How does a small helical protein hold on to a surface made mostly of β-strands, where greasy side chains lie right beside charged ones? Covering isoleucine, leucine and valine is favorable, but covering a neighboring glutamate or lysine strips away water that needs replacing with a polar partner. That is the problem posed by this site on the ATP synthase epsilon chain from Brachyspira.

Target sequence: MASNTIKTKKALTCSVITKEGPVIRSMKIEHIEIPSYAGYISIYSEHCPYIVSINYGELKIYDENGQLTNLYVEGGIVEVAQNVIGVLTEKALFPNNINIEELNEKIDKINKQKAINEEEAKRNKQEIEKYKKQIEIASK

Starting minibinder, 66 residues: SEEERKRRRREEFRAYYRRRIEYVEELIAALIAAGLPPEAAGIFRDLFTPETLKRFYDELREYMDF

Folding the sequences together gives this model.
Amino acid sequence: MASNTIKTKKALTCSVITKEGPVIRSMKIEHIEIPSYAGYISIYSEHCPYIVSINYGELKIYDENGQLTNLYVEGGIVEVAQNVIGVLTEKALFPNNINIEELNEKIDKINKQKAINEEEAKRNKQEIEKYKKQIEIASK
Amino acid sequence: SEEERKRRRREEFRAYYRRRIEYVEELIAALIAAGLPPEAAGIFRDLFTPETLKRFYDELREYMDF
Repeated sequence: MASNTIKTKKALTCSVITKEGPVIRSMKIEHIEIPSYAGYISIYSEHCPYIVSINYGELKIYDENGQLTNLYVEGGIVEVAQNVIGVLTEKALFPNNINIEELNEKIDKINKQKAINEEEAKRNKQEIEKYKKQIEIASK
Repeated sequence: SEEERKRRRREEFRAYYRRRIEYVEELIAALIAAGLPPEAAGIFRDLFTPETLKRFYDELREYMDF
């Protein structure tokens, strides 16, 4: 999509896809905020990098009216091709689909187990951090 | 025909994403240069399977103007 000099060049859409299929299909947006390994990154039309990695956390999608759609994402990439933003993520959860009770049970189970080495302790801590982020997103 | 046009566009899109699959290590290297910790690369190799990438680009293709 190349030669347009008017407002149609600024129409930006976002799709969020997982291995199981699309979660968000071609939503018209103003910008997106991504939890990357280098910190939170905002992507707008035309001045965004081609590819941004996803760590874990809250993906924030703002439409043209400033309304927020948010979800928990974990892993993946964001690829920008002109006016299309594609989010490929391993996990994408809307706040209403996050089961807080289940996550608290998982945290409790991990906390009751003793890690057998430093690497397992690190993995356990990271898992708990991810569960806590999901709970935080679901509690807003 | 509409059928022929759809077939051609699918073939063009498949060539596009095949390049992505063929160069997955180049993609990962670019992500590392942009801030991805090298120890996280395994997660991306697991996610960047041909099937998953095909699904991803097939979804994007439906919303791109061809």

Nothing here is measured: all structures and binding effects are computational predictions. Each design is compared with the parent sequence, meaning the best one so far. Substitutions are always in the binder, and I mark the target's residues as such.

Design 1 makes p.Arg20Ser in helix 1. The starting binder cannot be placed reliably on the target, so what Arg20 touches is unknown. Carrying this substitution, the protein is predicted to be a weaker binder than the parent sequence. Its placement is also uncertain, leaving no contacts to explain the result.

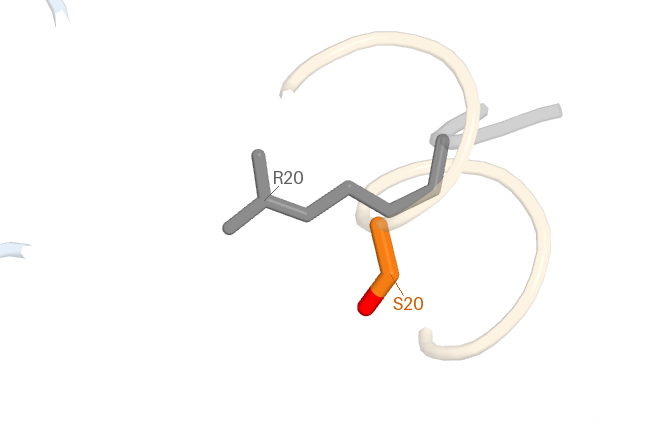
Close-up of p.Arg20Ser with the old binder laid onto the new pose, the old side chain gray and the new one orange; target residues, blue in close-ups, are too distant to be drawn here. Dashes in these pictures mark polar contacts in a single prediction; a bond that most other predictions lack is treated as absent in the text.

Design 2 pairs p.Leu47Tyr in helix 3 with p.Phe48Ile in the following loop, again with no known starting contacts. The modelled mutant should bind less avidly than the parent sequence. The aromatic ring effectively moves back one position, but without a dependable complex I cannot say which substitution matters.

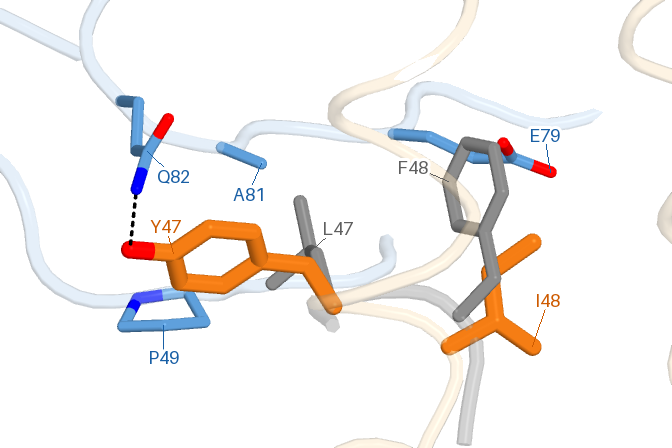
p.Leu47Tyr and p.Phe48Ile, with the old binder laid onto the new pose, near target Pro49, Glu79, Ala81 and Gln82.

Design 3 looks at p.Leu47Met with p.Arg55Pro in helix 4, where the old partners are likewise undefined. Predicted call: reduced binding. No clear binding mode emerges. Proline lacks the amide hydrogen a helix needs, which makes it a suspect, though it is not tested alone.

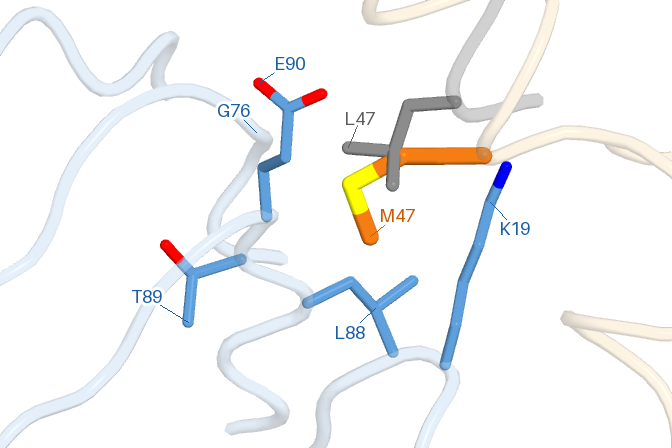
p.Leu47Met beside target Lys19, Gly76, Leu88, Thr89 and Glu90.

Design 4 combines p.Leu47Ile and p.Phe48Tyr, adding β-branching at one position and a hydroxyl at the next. In silico, the pair should lower affinity. Neither the old nor the new complex is trustworthy enough to show why, and the starting design remains the parent sequence.

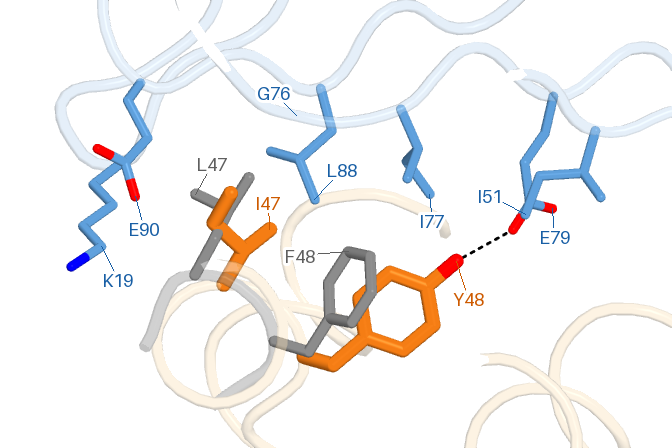
p.Leu47Ile and p.Phe48Tyr among target residues including Ile51, Ile77, Glu79 and Leu88.

Design 5 makes p.Ile43Ser in helix 3, replacing a hydrophobic residue whose contacts are unknown. The change seems to help predicted binding greatly, and Ser43 is carried forward. The binder now takes up a well-defined position, yet Ser43 only grazes target Glu90. So light a contact hardly explains the gain. Possibly isoleucine is too bulky or greasy beside that carboxylate, whereas a small polar residue lets the neighboring binder surface settle.

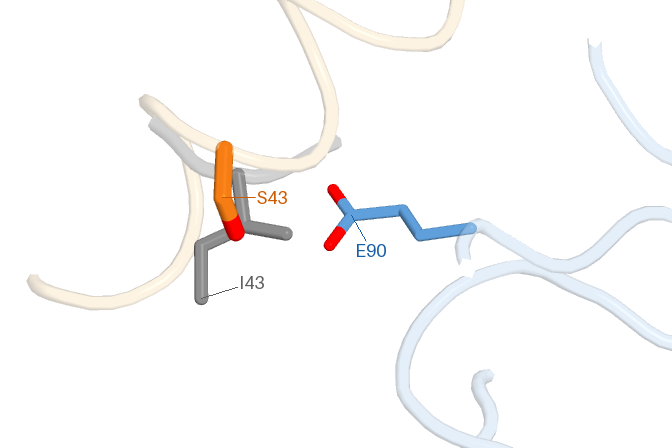
p.Ile43Ser next to target Glu90.

Design 6 combines p.Phe13Ala and p.Phe48Ile. Phe13, in helix 1, just brushes target Ala81, while Phe48 rests against target Ile77 and Leu88. With both substitutions, the binder is probably weaker than the parent sequence, according to the prediction. Ala13 skims target Gln82, and Ile48 keeps the same partners as phenylalanine. Binder Leu27 and Leu31 gain contacts along target Ile51 to Ser53, while Phe44 leaves target Gly75 and Arg55 leaves target Ile17. This suggests a shift in seating, which neither substitution can be blamed for alone.

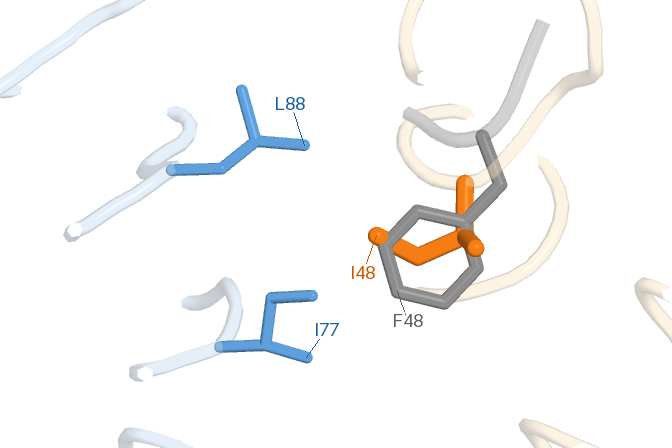
p.Phe48Ile against target Ile77 and Leu88.

Design 7 makes p.Tyr63Glu in the C-terminal loop, where the tyrosine leans on target Ser26. This mutant is expected to bind less avidly than the parent sequence. Glu63 hydrogen-bonds to target Ser15 and Ser26 and touches target Val84, but binder Asp65 loses its salt bridge to target Lys10. The new bonds may not repay that loss plus the cost of partly desolvating a charge.

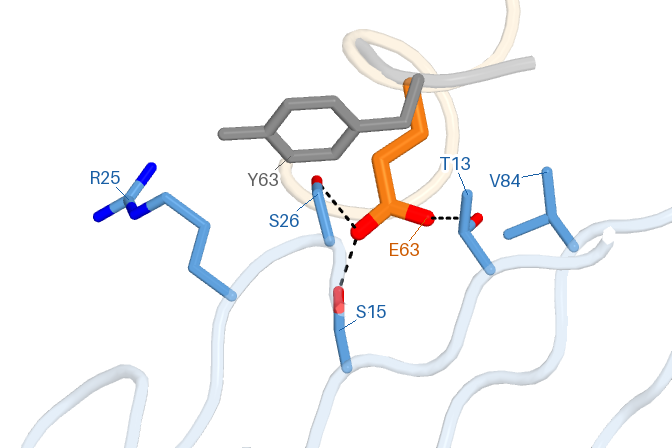
p.Tyr63Glu with target Thr13, Ser15, Arg25, Ser26 and Val84.

Design 8 looks at p.Tyr57Arg in helix 4. Tyr57 lies against target Glu79 and hydrogen-bonds to it. The predicted call is sharply reduced binding, with no reliable placement left. Arginine opposite glutamate sounds attractive, but a flexible cation apparently cannot replace a rigid ring that both covers surface and positions a hydroxyl.

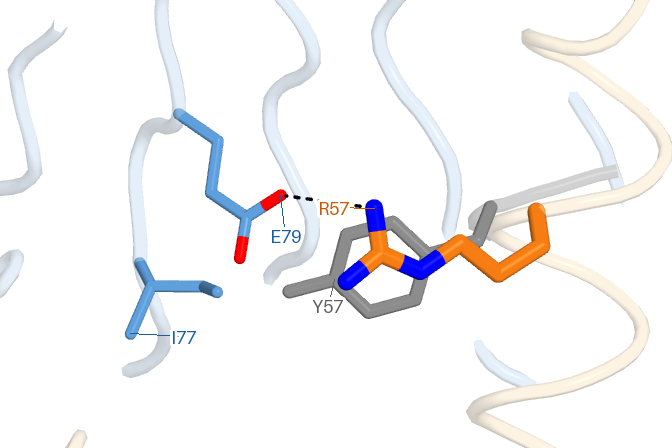
p.Tyr57Arg near target Ile77 and Glu79.

Design 9 pairs p.Phe44Leu with p.Leu60Pro. From helix 3, Phe44 spreads over target Tyr37, Ser53, Gly75, Gly76 and Ile77; from helix 4, Leu60 covers target Gly86. In silico, these substitutions should lower affinity severely, and the complex loses definition. Leucine may cover the flat glycine patch poorly and proline may disrupt helix 4, but the effects cannot be separated.

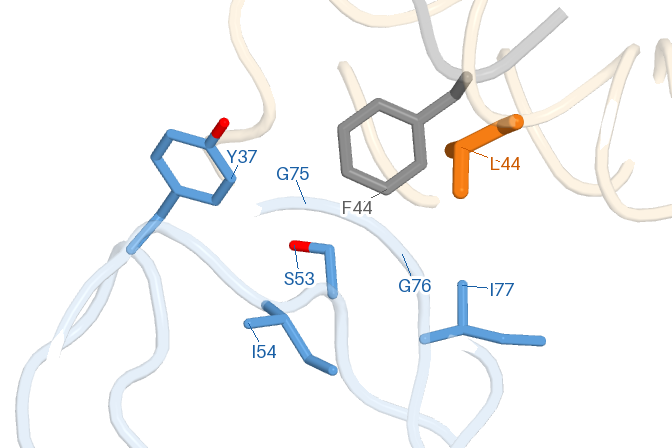
p.Phe44Leu over target Tyr37, Ser53, Ile54, Gly75, Gly76 and Ile77.

Design 10 combines p.Phe48Tyr and p.Phe56Asp. Phe48 contacts target Ile77 and Leu88, and Phe56 reaches from helix 4 to target Ile17, Ile77, Glu79, Gly86, Val87 and Leu88. The changes seem to hurt predicted binding badly, and no convincing complex remains. A carboxylate on a largely hydrophobic patch, next to a glutamate, is a plausible cause, although the new hydroxyl at position 48 could contribute.

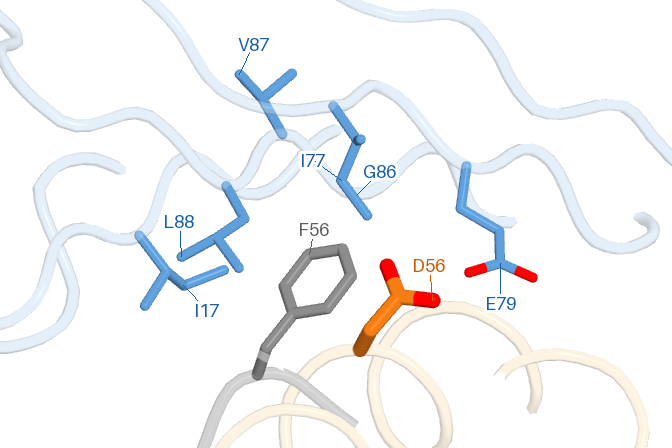
p.Phe56Asp, with the variant laid onto the earlier design's pose, among target Ile17, Ile77, Glu79, Gly86, Val87 and Leu88.

Design 11 makes p.Arg55Trp and p.Tyr63Gln, whose original residues touch target Ile17 and Ser26, respectively. Carrying both, the binder is predicted to be weaker than the parent sequence. Trp55 lies on target Gly21 and Pro22 instead, while Gln63 hydrogen-bonds to target Thr13 and Ser15 and contacts target Ser26 and Val84. Binder Leu60 gains target Val84, but Glu59 loses target Pro22 and Asp65 loses its bridge to target Lys10. The indole may be crowding Glu59 aside.

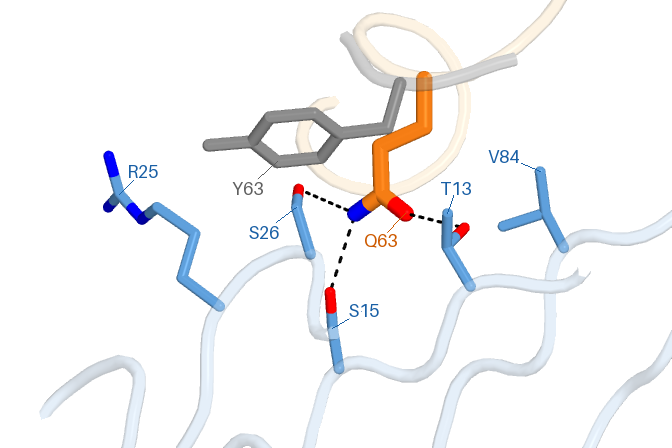
p.Tyr63Gln in the double mutant, with target Thr13, Ser15, Arg25, Ser26 and Val84.

Design 12 takes p.Tyr63Gln alone, again replacing the ring on target Ser26. As modelled, this mutant should bind about as well as the parent sequence, which is retained. Gln63 keeps that contact and hydrogen-bonds to target Ser15, while binder Leu31 and Glu59 gain packing against target Ser53 and Arg25, respectively. Extra contacts evidently need not add up to a gain. Since glutamine is tolerated, Trp55 becomes the likelier liability in design 11.

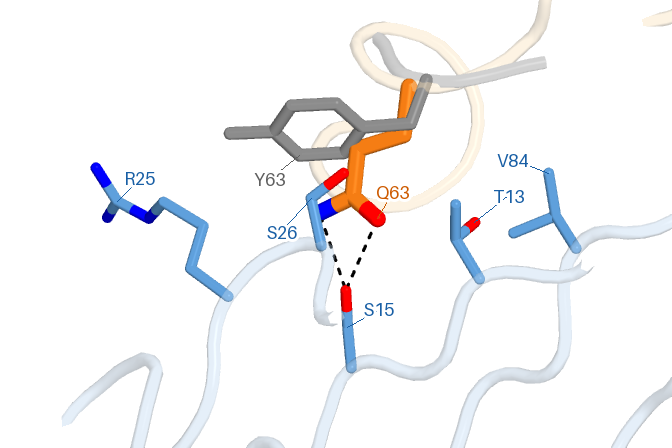
p.Tyr63Gln alone, with target Thr13, Ser15, Arg25, Ser26 and Val84.

Design 13 looks at p.Arg55Glu with p.Glu59Phe, both in helix 4. Each original residue touches target Ile17, and Glu59 also meets target Pro22 and forms a salt bridge with target Arg25. Predicted call: reduced binding. Glu55 has no lasting partner, and Phe59 lies across target Ser15, Ile17, Pro22 and Arg25. Binder Tyr17 and Leu31 pick up contacts, while Leu47 loses target Thr89. The added packing perhaps fails to replace the salt bridge and the arginine's contact.

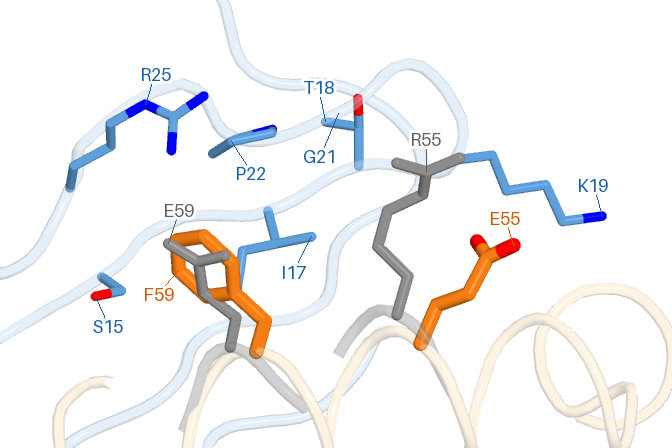
p.Glu59Phe and p.Arg55Glu near target residues including Ser15, Ile17, Pro22 and Arg25.

Design 14 pairs p.Phe44Arg with p.Thr52Trp. Phe44 covers the patch around target Gly75 and Gly76, and Thr52, in helix 4, sits against target Lys19 and Leu88. In silico, the pair should lower affinity greatly, and the binder's position becomes uncertain. Burying a charge at 44 or forcing an indole into a threonine's space could each be responsible.

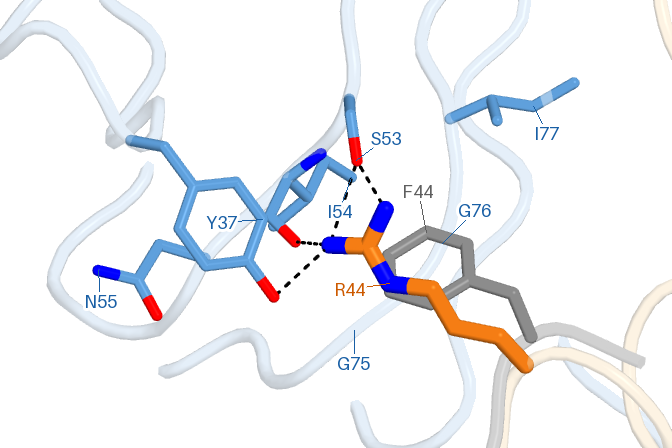
p.Phe44Arg with target residues including Tyr37, Ser53, Gly75, Gly76 and Ile77.

Design 15 makes p.Arg61Glu and p.Glu62Ile in the C-terminal loop, where neither residue consistently touches the target. The changes seem to help predicted binding, and both join Ser43 in the parent sequence. Neither new residue has a steady partner in this model, so contacts do not explain the gain. A change in the loop's conformational preferences is one possibility.

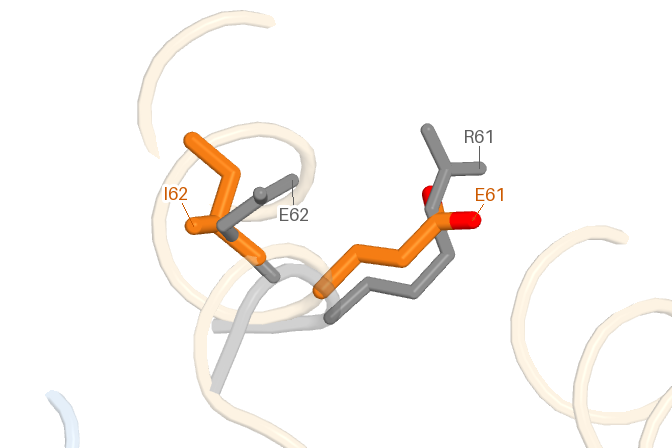
p.Glu62Ile and p.Arg61Glu, with no target residue near enough to draw.

Design 16 makes p.Gly35Ala at a loop residue that lightly brushes target Tyr37. With this single added methyl group, the binder is predicted to be far weaker than the parent sequence, and it can no longer be placed with confidence. Glycine can adopt backbone angles that are unfavorable for alanine, so the turn may depend on it, or there may simply be no room.

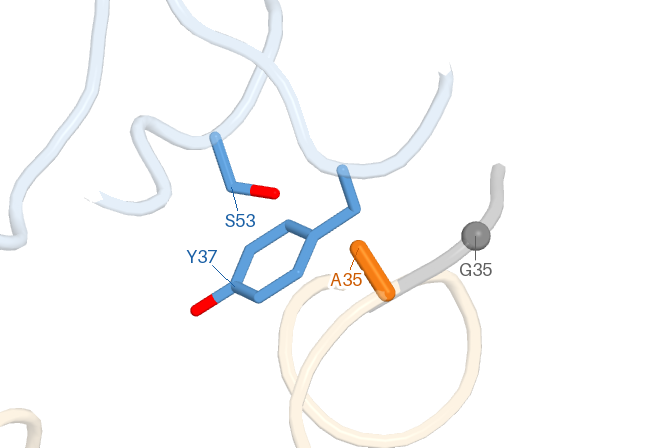
p.Gly35Ala beside target Tyr37 and Ser53.

Design 17 combines p.Pro37Asn and p.Phe44Ile. Binder loop residue Pro37 rests on target Tyr37, and Phe44 spans target Tyr37, Ser53, Gly75 and Gly76. The mutant is expected to bind less avidly than the parent sequence. Asn37 keeps the tyrosine contact, but Ile44 reaches only target Gly76. Reduced coverage is a reasonable explanation, though losing proline could also loosen the loop.

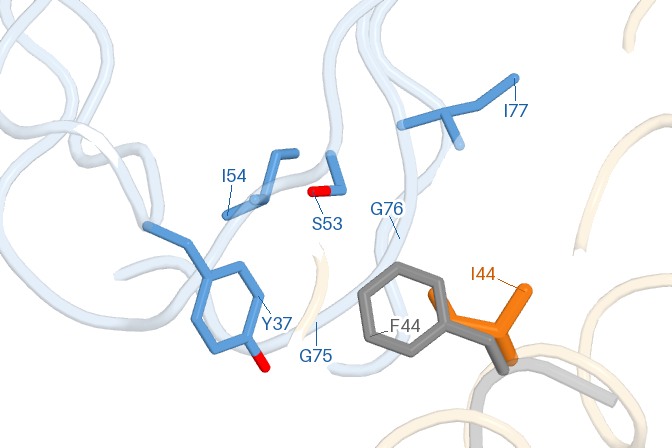
p.Phe44Ile over target Tyr37, Ser53, Ile54, Gly75, Gly76 and Ile77.

Design 18 looks at p.Tyr17Arg with p.Leu60Thr. Binder Tyr17, in helix 1, has no persistent contact, and Leu60 sits on target Gly86. The predicted call is enhanced binding, and both substitutions are kept. Arg17 has no steady partner either, while Thr60 only skims target Ser15, Ile17, Val84 and Gly86. Binder Leu31, Arg55 and Glu59 gain packing on target Ser53, Gly21 and Arg25, respectively. Meanwhile, Arg20 loses its salt bridge to target Glu79, and Tyr63 and Met64 leave target Ser26 and Val84. A smaller residue at 60 may let helix 4 settle differently, but the credit belongs to the pair.

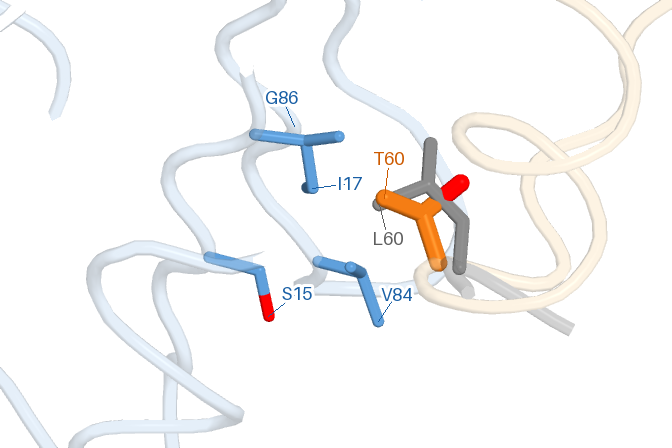
p.Leu60Thr with target Ser15, Ile17, Val84 and Gly86.

Design 19 makes p.Tyr16Asn in helix 1, where the tyrosine lies against target Glu79 and hydrogen-bonds to it. In silico, this should lower affinity steeply. Asn16 makes no stable contact and Phe44 slips off target Gly75, although binder Arg20 regains its bridge to target Glu79. Asparagine is presumably too short, and, as in design 8, a nearby positive charge seems no substitute for tyrosine.

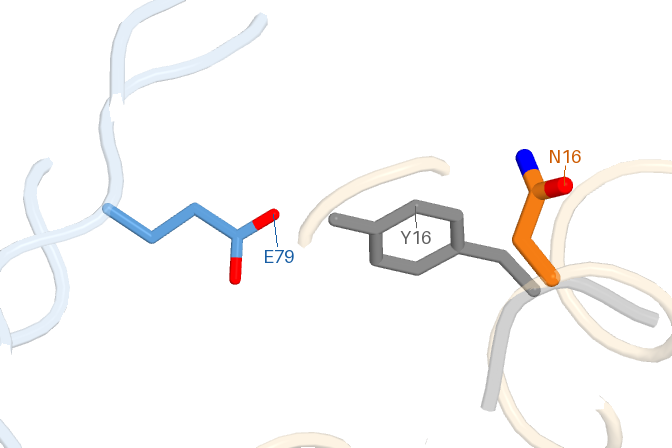
p.Tyr16Asn opposite target Glu79.

The best of the series is design 18, predicted to be far better than the start. It carries p.Tyr17Arg, p.Ile43Ser, p.Leu60Thr, p.Arg61Glu and p.Glu62Ile.

Final sequence: SEEERKRRRREEFRAYRRRRIEYVEELIAALIAAGLPPEAAGSFRDLFTPETLKRFYDETEIYMDF

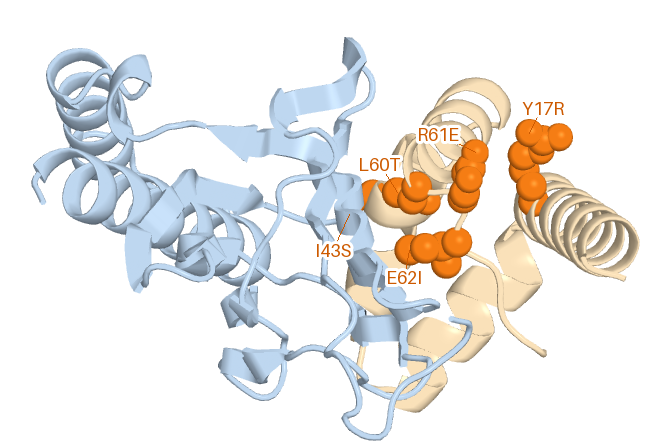
The whole final complex, with the target pale blue, the binder pale orange and side chains that differ from the start as orange spheres.

For this target, the predictions favor an aromatic and aliphatic center. Binder Phe44 covers target Gly75 and Gly76, Phe48 meets target Ile77 and Leu88, and Phe56 spans target Ile17 and Gly86 to Leu88. Binder Leu31, Leu36, Pro37, Leu47 and Thr52 extend that surface. The case for the three phenylalanines rests on contacts and paired substitutions, whereas single substitutions support Tyr16 and Tyr57, which both cover and hydrogen-bond to target Glu79.

Around the rim, the models favor a small polar residue at binder position 43, glycine at 35, Arg55 hydrogen-bonding to the backbone of target Lys19, and Glu59 paired with target Arg25. Thr60 is favored together with Arg17, and Glu61 together with Ile62, which touches target Glu79 and Val84 in the final model. Position 63 accepts tyrosine or glutamine better than glutamate. The predictions argue against isoleucine at 43 and against trading either of the tyrosines on target Glu79 for the short or charged residue tried there. Less directly, they also disfavor charges in the hydrophobic center, smaller replacements for its rings, and proline or tryptophan at the helix 4 positions where each is tried.